A histidine, set on a strand beside a helix, marks this site on the OsmC family protein from Limosilactobacillus. The binder is a 63-residue minibinder whose first strand pairs with that target strand, while its helix lies over the histidine. All structures and binding effects here are computed predictions, not measurements.

Target sequence: MGDSEWAIKNQAREHTFMCDTIKSDGQETGPNPVEYLTGAVNSCVTMSAGMVIKSHQLAIKNFHLTTSATTKDLGHSQSIVTKMHLQVAMDTDLSKEEQQSFVDHVLAVSTVYQTVAKAVAMTVTIAE

Starting binder: DKKLVLGSSIIYEDSKGKRYLSQAYIVDGIPNPLPRIEIKSDKELKEKLKEFSKLLKEINKNQ

This is the structural model for those sequences.
């Protein structure tokens, strides 16, 4: 096992988490910074969804959020995340209108989503 | 009482267009990560997401 020269160890309260570069052999010690940003959005929305489903006793099963982030090279050693796409999948008998209302509510209460959306183009779709 | 089953998929596309898929299913707050994969095509991605959806349904059925 090799050590990563550029790995960063972060701590939040008693929790530690590693940030590292992506390696071709998959031996990195943690996600890279964009993966953390993407994961923060994914986690915030997923946690909000789980809480709304439980608290409102919604007949929704197998909620699955897919969050993808696209990075663009700007030149001069600069890059940025230009967009994120969120695809929501769920097993439910709710109407499409009710599913959209659920998703809108979840997004509205998702702090990280609302914050990132001020800087990153967001699209959200509900899978078939 | 059945446990809440949630799915998480993260796709990172780097500036060269390479895409990486990371997935975990969560059962009542306990995450179960799957190995990261490099996605070579949109067809492969659709297949992996479909497989993951089937996995979630199977987990829910078996509780």
């Amino acid at each position: 096992m090799g050590d990563s020269e550029w790995a960063i160890k972060n701590q939040a309260r008693e929790h530690t988490f590693m940030c590292d570069t992506i390696k071709s052999d998959g031996q990195e010690t943690g996600p890279n910074p964009v993966e953390y940003l993407t994961g923060a959005v994914n986690s915030c929305v997923t946690m909000s969804a789980g809480m709304v489903i439980k608290s409102h006793q919604l007949a929704i099963k197998n909620f699955h959020l897919t969050t993808s982030a696209t990075t663009k090279d700007l030149g001069h050693s600069q890059s940025i995340v230009t967009k994120m796409h969120l695809q929501v999948a769920m097993d439910t008998d709710l109407s499409k209108e009710e599913q959209q209302s659920f998703v809108d509510h979840v997004l509205a209460v998702s702090t990280v989503y609302q914050t990132v959306a001020k800087a990153v183009a967001m699209t959200v779709t509900i899978a078939e | 009482d059945k446990k809440l089953v949630l799915g998480s998929s993260i796709i990172y596309e780097d500036s060269k267009g390479k895409r990486y898929l990371s997935q975990a299913y969560i059962v009542d707050g306990i995450p179960n990560p799957l190995p990261r994969i490099e996605i070579k095509s949109d067809k492969e991605l659709k297949e992996k997401l479909k497989e993951f959806s089937k996995l979630l349904k199977e987990i829910n059925k078996n509780q």

Each candidate is compared with the parent sequence, the best design up to that point.

## Candidate 1: L4K/Y12F

The L4K/Y12F variant is predicted to bind less strongly than the parent sequence. In the parent, Leu4 rests against target Gly50 and Lys54, and Tyr12 against target Ile22, Asn32, Val34 and Glu35. The variant has no reliable pose. Lysine may be repelled by Lys54, but the two substitutions cannot be judged separately here.

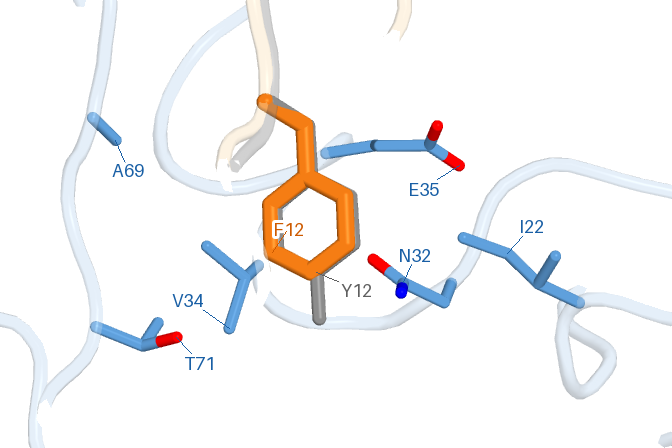
Y12F near target Ile22, Asn32, Val34 and Glu35, with the old side chain gray, the new one orange and target residues blue. Only one of the repeated predictions is pictured each time, with dashes for its possible hydrogen bonds; the text goes by what most predictions agree on, which may be fewer bonds.

## Candidate 2: L6R/D14E

Introducing L6R/D14E sharply decreases predicted affinity and leaves the placement uncertain. Binder Leu6 normally packs against target Thr46 and Phe63, whereas Asp14 only grazes target Thr71. Putting a charge into the leucine's largely nonpolar niche is the likelier cause.

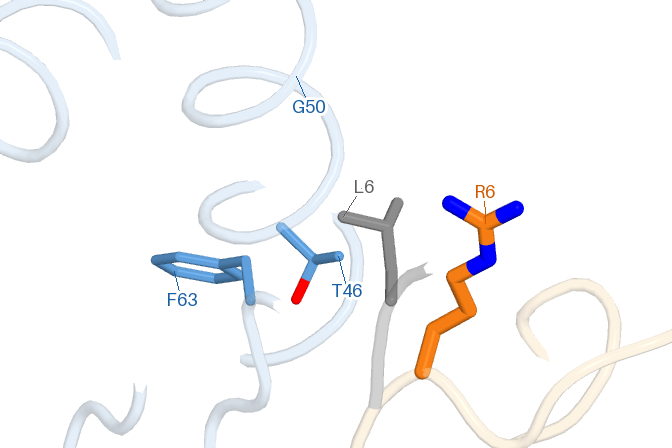
L6R with target Thr46, Gly50 and Phe63.

## Candidate 3: V5T/I10V

With V5T/I10V, modelled binding drops. The parent's Val5 makes little contact, but its Ile10 lies on the target helix at Thr38, Gly39 and Asn42. Valine is a carbon shorter and may cover that surface less well, though no dependable structure confirms this.

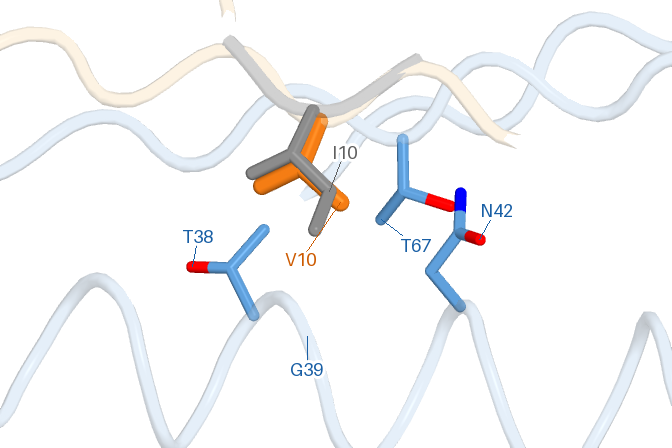
I10V with target Thr38, Gly39, Asn42 and Thr67.

## Candidate 4: F52R/N60S

The F52R/N60S variant is expected to bind far less strongly than the parent sequence, and its pose is unresolved. On the binder helix, Phe52 packs against target His64 and Asn60 hydrogen-bonds to target Asn62. Arginine may be a poor nonpolar cover for the histidine, and serine may fall short of Asn62.

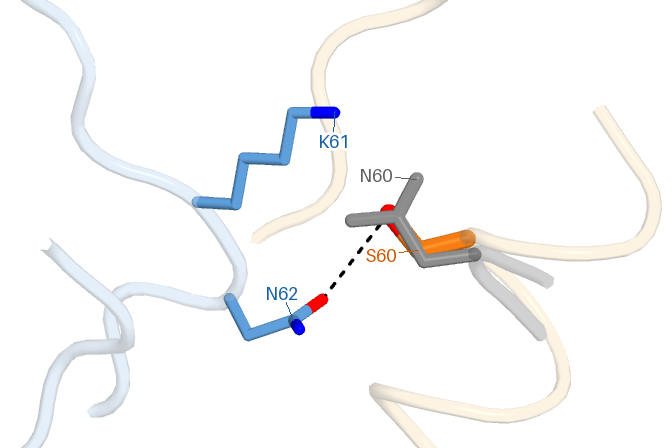
N60S with target Lys61 and Asn62.

## Candidate 5: S9D/Y20H

S9D/Y20H lowers predicted affinity. Binder Ser9 sits in the middle of the paired strand, hydrogen-bonding to target His64 and touching Thr66, while Tyr20 leans on target Ile22. No trustworthy pose emerges. Aspartate could crowd the serine's space, and histidine offers the isoleucine a more polar partner.

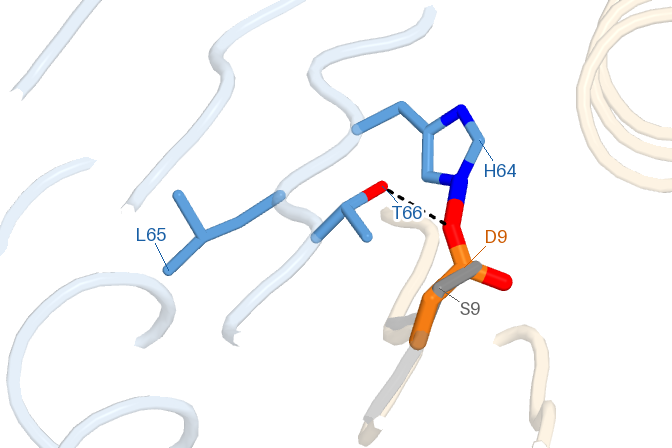
S9D with target His64, Leu65 and Thr66.

## Candidate 6: E13N/D28W

Modelled binding falls with E13N/D28W, and the complex is poorly defined. The parent's Glu13 pairs through its backbone with target Ala69 and Thr71, and its Asp28 forms a salt bridge with target Lys54. Tryptophan cannot keep that bridge, and asparagine generally favors strands less than glutamate does, so either could contribute.

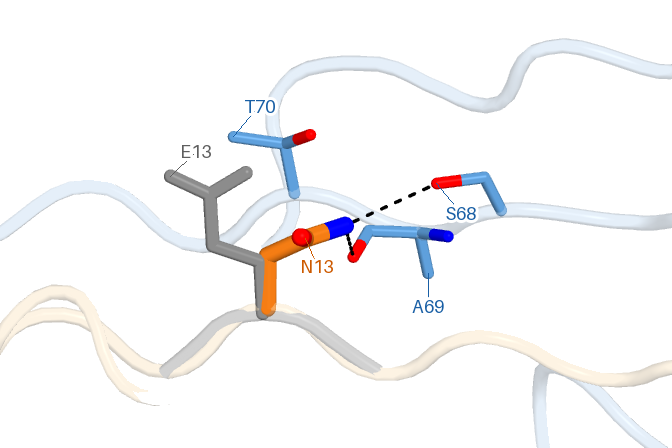
E13N with target Ser68, Ala69 and Thr70.

## Candidate 7: E13Q/Y20L

The E13Q/Y20L variant is a weaker predicted binder than the parent sequence, again without a settled pose. Glutamine removes the charge beside target Thr70, and leucine removes the ring against target Ile22. Both could in principle keep similar contacts, so the loss has no clear explanation.

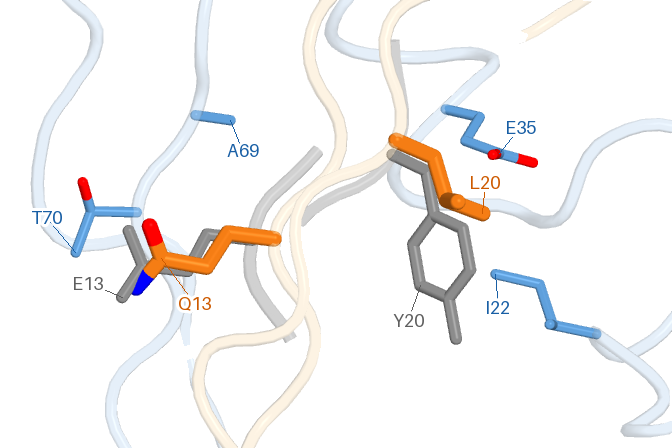
E13Q/Y20L with target Ile22, Glu35, Ala69 and Thr70.

## Candidate 8: Y12R

Introducing Y12R alone greatly decreases computed affinity, and the binder cannot be placed with certainty. Arginine might seem a match for target Glu35, but the tyrosine it replaces also covers target Ile22 and Val34. This patch appears to prefer an aromatic ring to a flexible, charged chain.

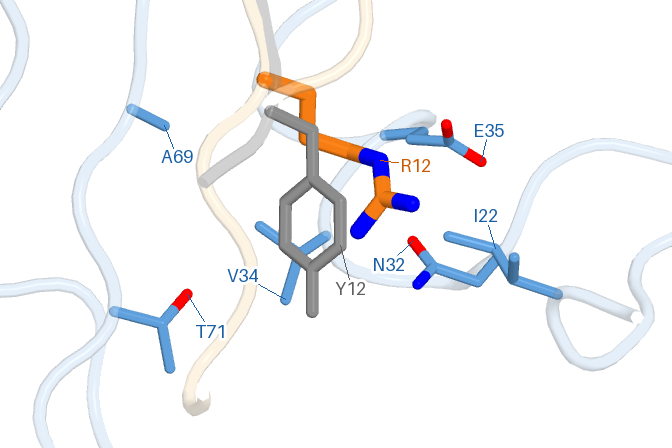
Y12R laid onto the parent's pose, with target Ile22, Asn32, Val34 and Glu35.

## Candidate 9: I10T/Y20F

With I10T/Y20F, predicted binding drops and no credible pose remains. Threonine puts a smaller, polar group where Ile10 meets target Thr38, Gly39 and Asn42, while phenylalanine keeps a ring for target Ile22. As with valine earlier, lost bulk at binder position 10 is plausible, but position 20 changes too.

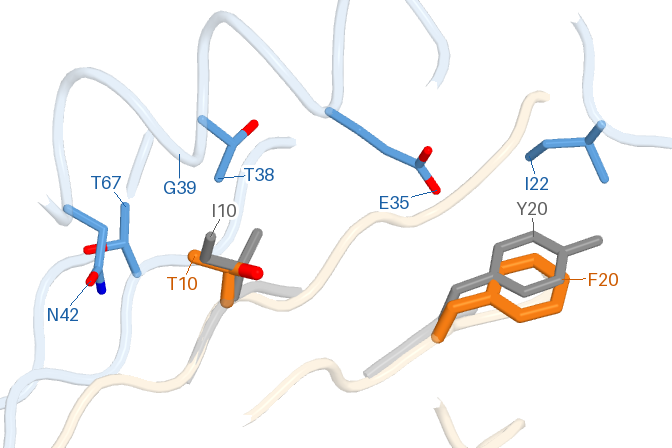
I10T/Y20F with target Ile22, Thr38, Gly39 and Asn42.

## Candidate 10: I11N/N60Y

The I11N/N60Y variant is predicted to bind more strongly and becomes the parent sequence. Binder Asn11 keeps the backbone pairing with target Thr67 and Ala69, gives up packing on Thr66 and adds a hydrogen bond to Ser68. Tyr60 trades the hydrogen bond with target Asn62 for packing on Lys61, whose long side chain suits a ring.

Elsewhere, binder Leu49 reaches target Thr66, Ser53 hydrogen-bonds to target His64, and Tyr12 to target Asn32. The gain may come from either substitution or from this closer fit overall.

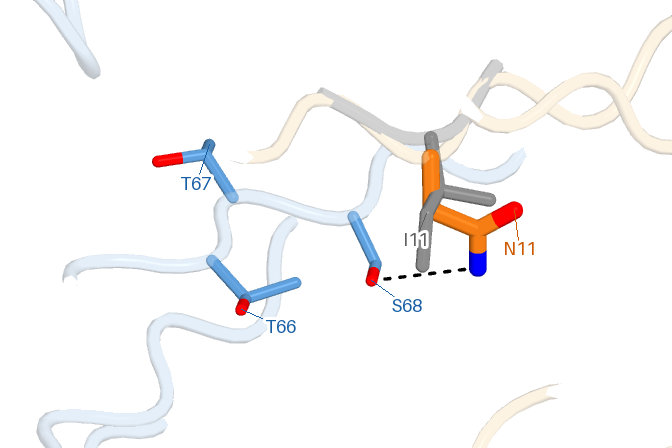
I11N with target Thr66, Thr67 and Ser68.

## Candidate 11: E13M/K57E

E13M/K57E decreases predicted affinity. Binder Met13 preserves the glutamate's contacts, and Asp14 and Ser15 even add backbone hydrogen bonds to target Thr71. However, the parent's Lys57 forms a salt bridge with target Asp91, whereas Glu57 merely brushes target Asn62. The charge reversal probably accounts for the decline.

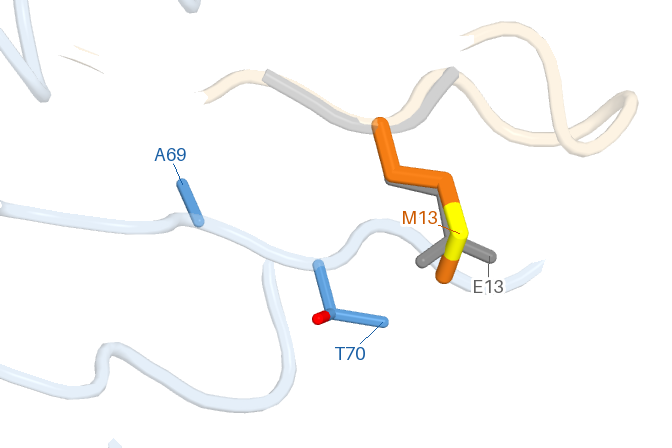
E13M with target Ala69 and Thr70.

## Candidate 12: L4I/L49M

Modelled binding falls steeply with L4I/L49M, leaving no reliable pose. The parent's Leu4 contacts target Gly50 and Lys54, and its Leu49 contacts target Thr66. Both replacements remain hydrophobic, so shape may matter, but the contacts do not explain so large an effect.

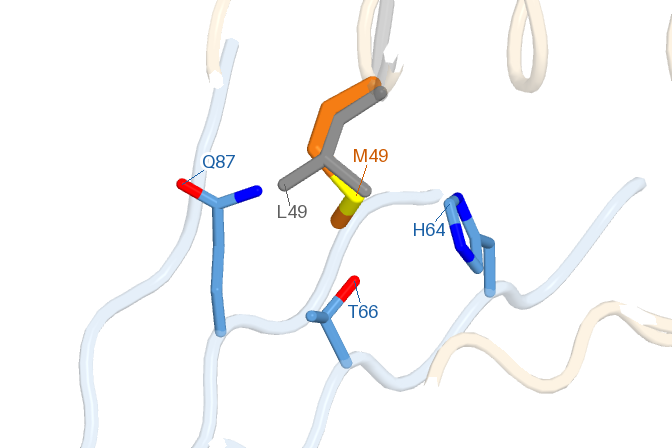
L49M laid onto the parent's pose, with target His64, Thr66 and Gln87.

## Candidate 13: N11V/S53D

The N11V/S53D variant is expected to bind more strongly than the parent sequence and replaces it. Binder Val11 retains the backbone pairing and the packing on target Ser68 but loses the hydrogen bond to it. Tyr12 also loses its bond to target Asn32. Asp53, like the serine, hydrogen-bonds to target His64. Valine's preference for strands, or a charged partner for the histidine, may outweigh those losses.

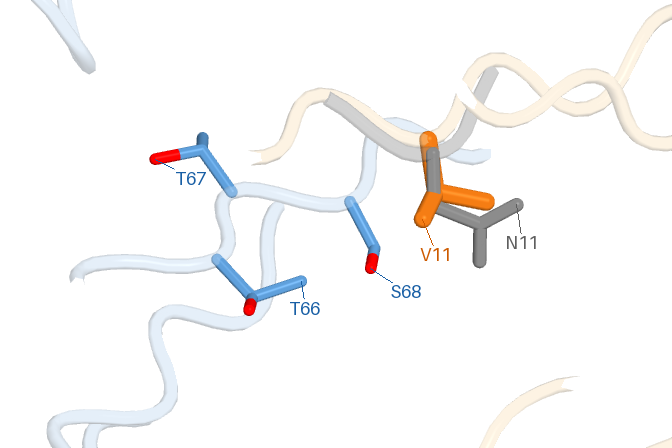
N11V with target Thr66, Thr67 and Ser68.

## Candidate 14: F52M/D53E

Introducing F52M/D53E leaves predicted affinity about the same, and the parent sequence stays. Binder Met52 packs against target His64 as phenylalanine does. Glu53 keeps the hydrogen bond and adds packing on target His64 and Ala89, and Leu49 also touches the histidine. A nonpolar cover with an acidic partner seems to serve in either form.

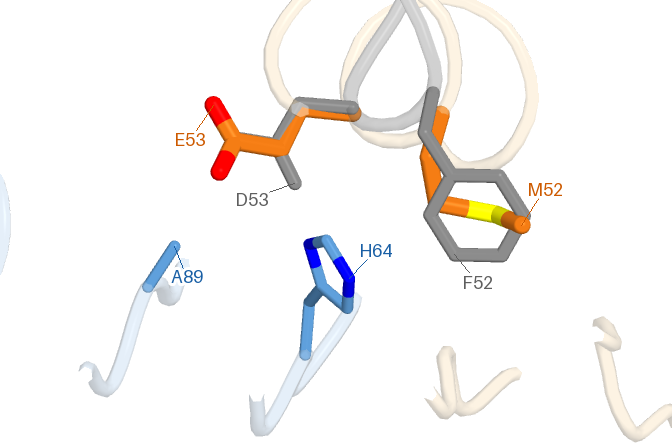
F52M/D53E with target His64 and Ala89.

## Candidate 15: L4F/K57L

With L4F/K57L, modelled binding drops sharply and the binder shifts. Phe4 sits on target Thr46 instead of Gly50 and Lys54. Leu57 loses the salt bridge with target Asp91 and only skims Gln87 and Ala89. Binder Glu13 and Ser15 also lose contacts with target Thr70, Thr71 and Asp73. The bulkier ring, the missing charge or both may displace the binder.

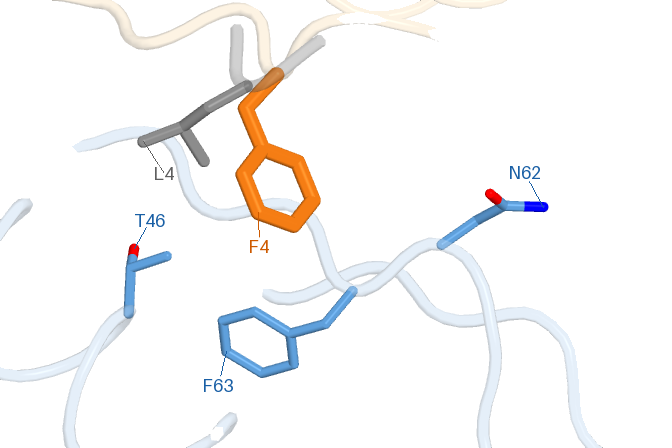
L4F with target Thr46, Asn62 and Phe63, the old binder laid onto the new pose.

## Candidate 16: Y12F

The Y12F variant is predicted to bind more strongly than the parent sequence and is carried forward. Where tyrosine touches target Ile22, Val34 and Glu35, phenylalanine touches only Glu35. Binder Ile10 loses contact with target Gly39, and Val11 and Glu13 lose their backbone bonds to target Ala69.

Fewer contacts do not explain a gain, though the hydroxyl, no longer bonded to target Asn32 in the parent, may have been costly to bury. The result hints that L4K is the liability in the first candidate, although the parents differ.

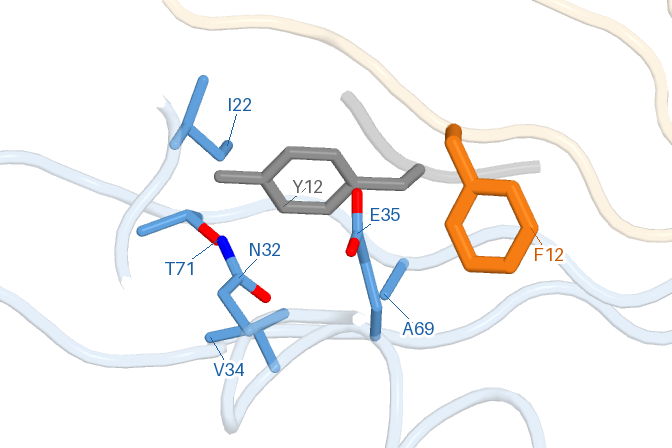
Y12F with target Ile22, Asn32, Val34 and Glu35.

## The resulting design

The best design overall carries I11V/Y12F/S53D/N60Y. It is predicted to bind far more strongly than the starting binder, with a well-defined interface.

Final binder: DKKLVLGSSIVFEDSKGKRYLSQAYIVDGIPNPLPRIEIKSDKELKEKLKEFDKLLKEIYKNQ

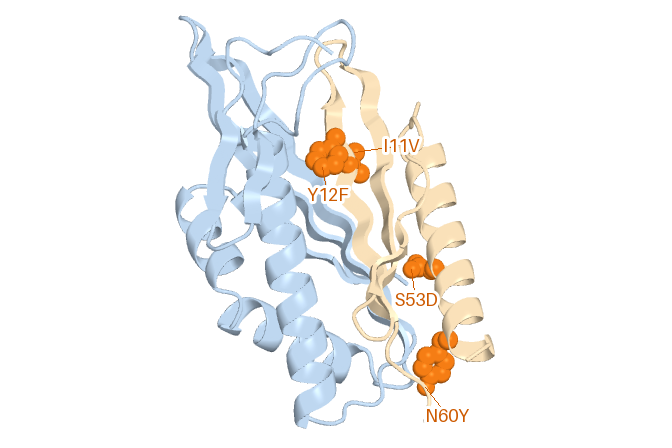
The whole final complex, with the target pale blue, the binder pale orange and side chains that differ from the start as orange spheres.

## What the target wants

The predictions favor a binder strand, Val5 to Val11, paired by its backbone with target Lys61 to Thr67. Along it, they favor hydrophobic Leu6 on target Thr46 and Phe63, small polar Ser8 and Ser9 at target Asn42 and His64, Ile10 on target Asn42, Val11 on target Ser68, and a phenylalanine ring at position 12 on target Glu35. Binder Leu4, finally resting on target Ile53 and Asn62, is best kept.

On the binder helix, they favor nonpolar residues at 49, 52 and 56 around target His64, an acidic hydrogen-bond partner for it at 53, lysine at 57 near target Asp91, and tyrosine at 60 against target Lys61.

The clearest thing to avoid is arginine at binder position 12. New charges at 4, 6, 9 or 52, smaller side chains at 10 and loss of Lys57 also accompany weaker predicted binding, although each is seen only alongside a second substitution.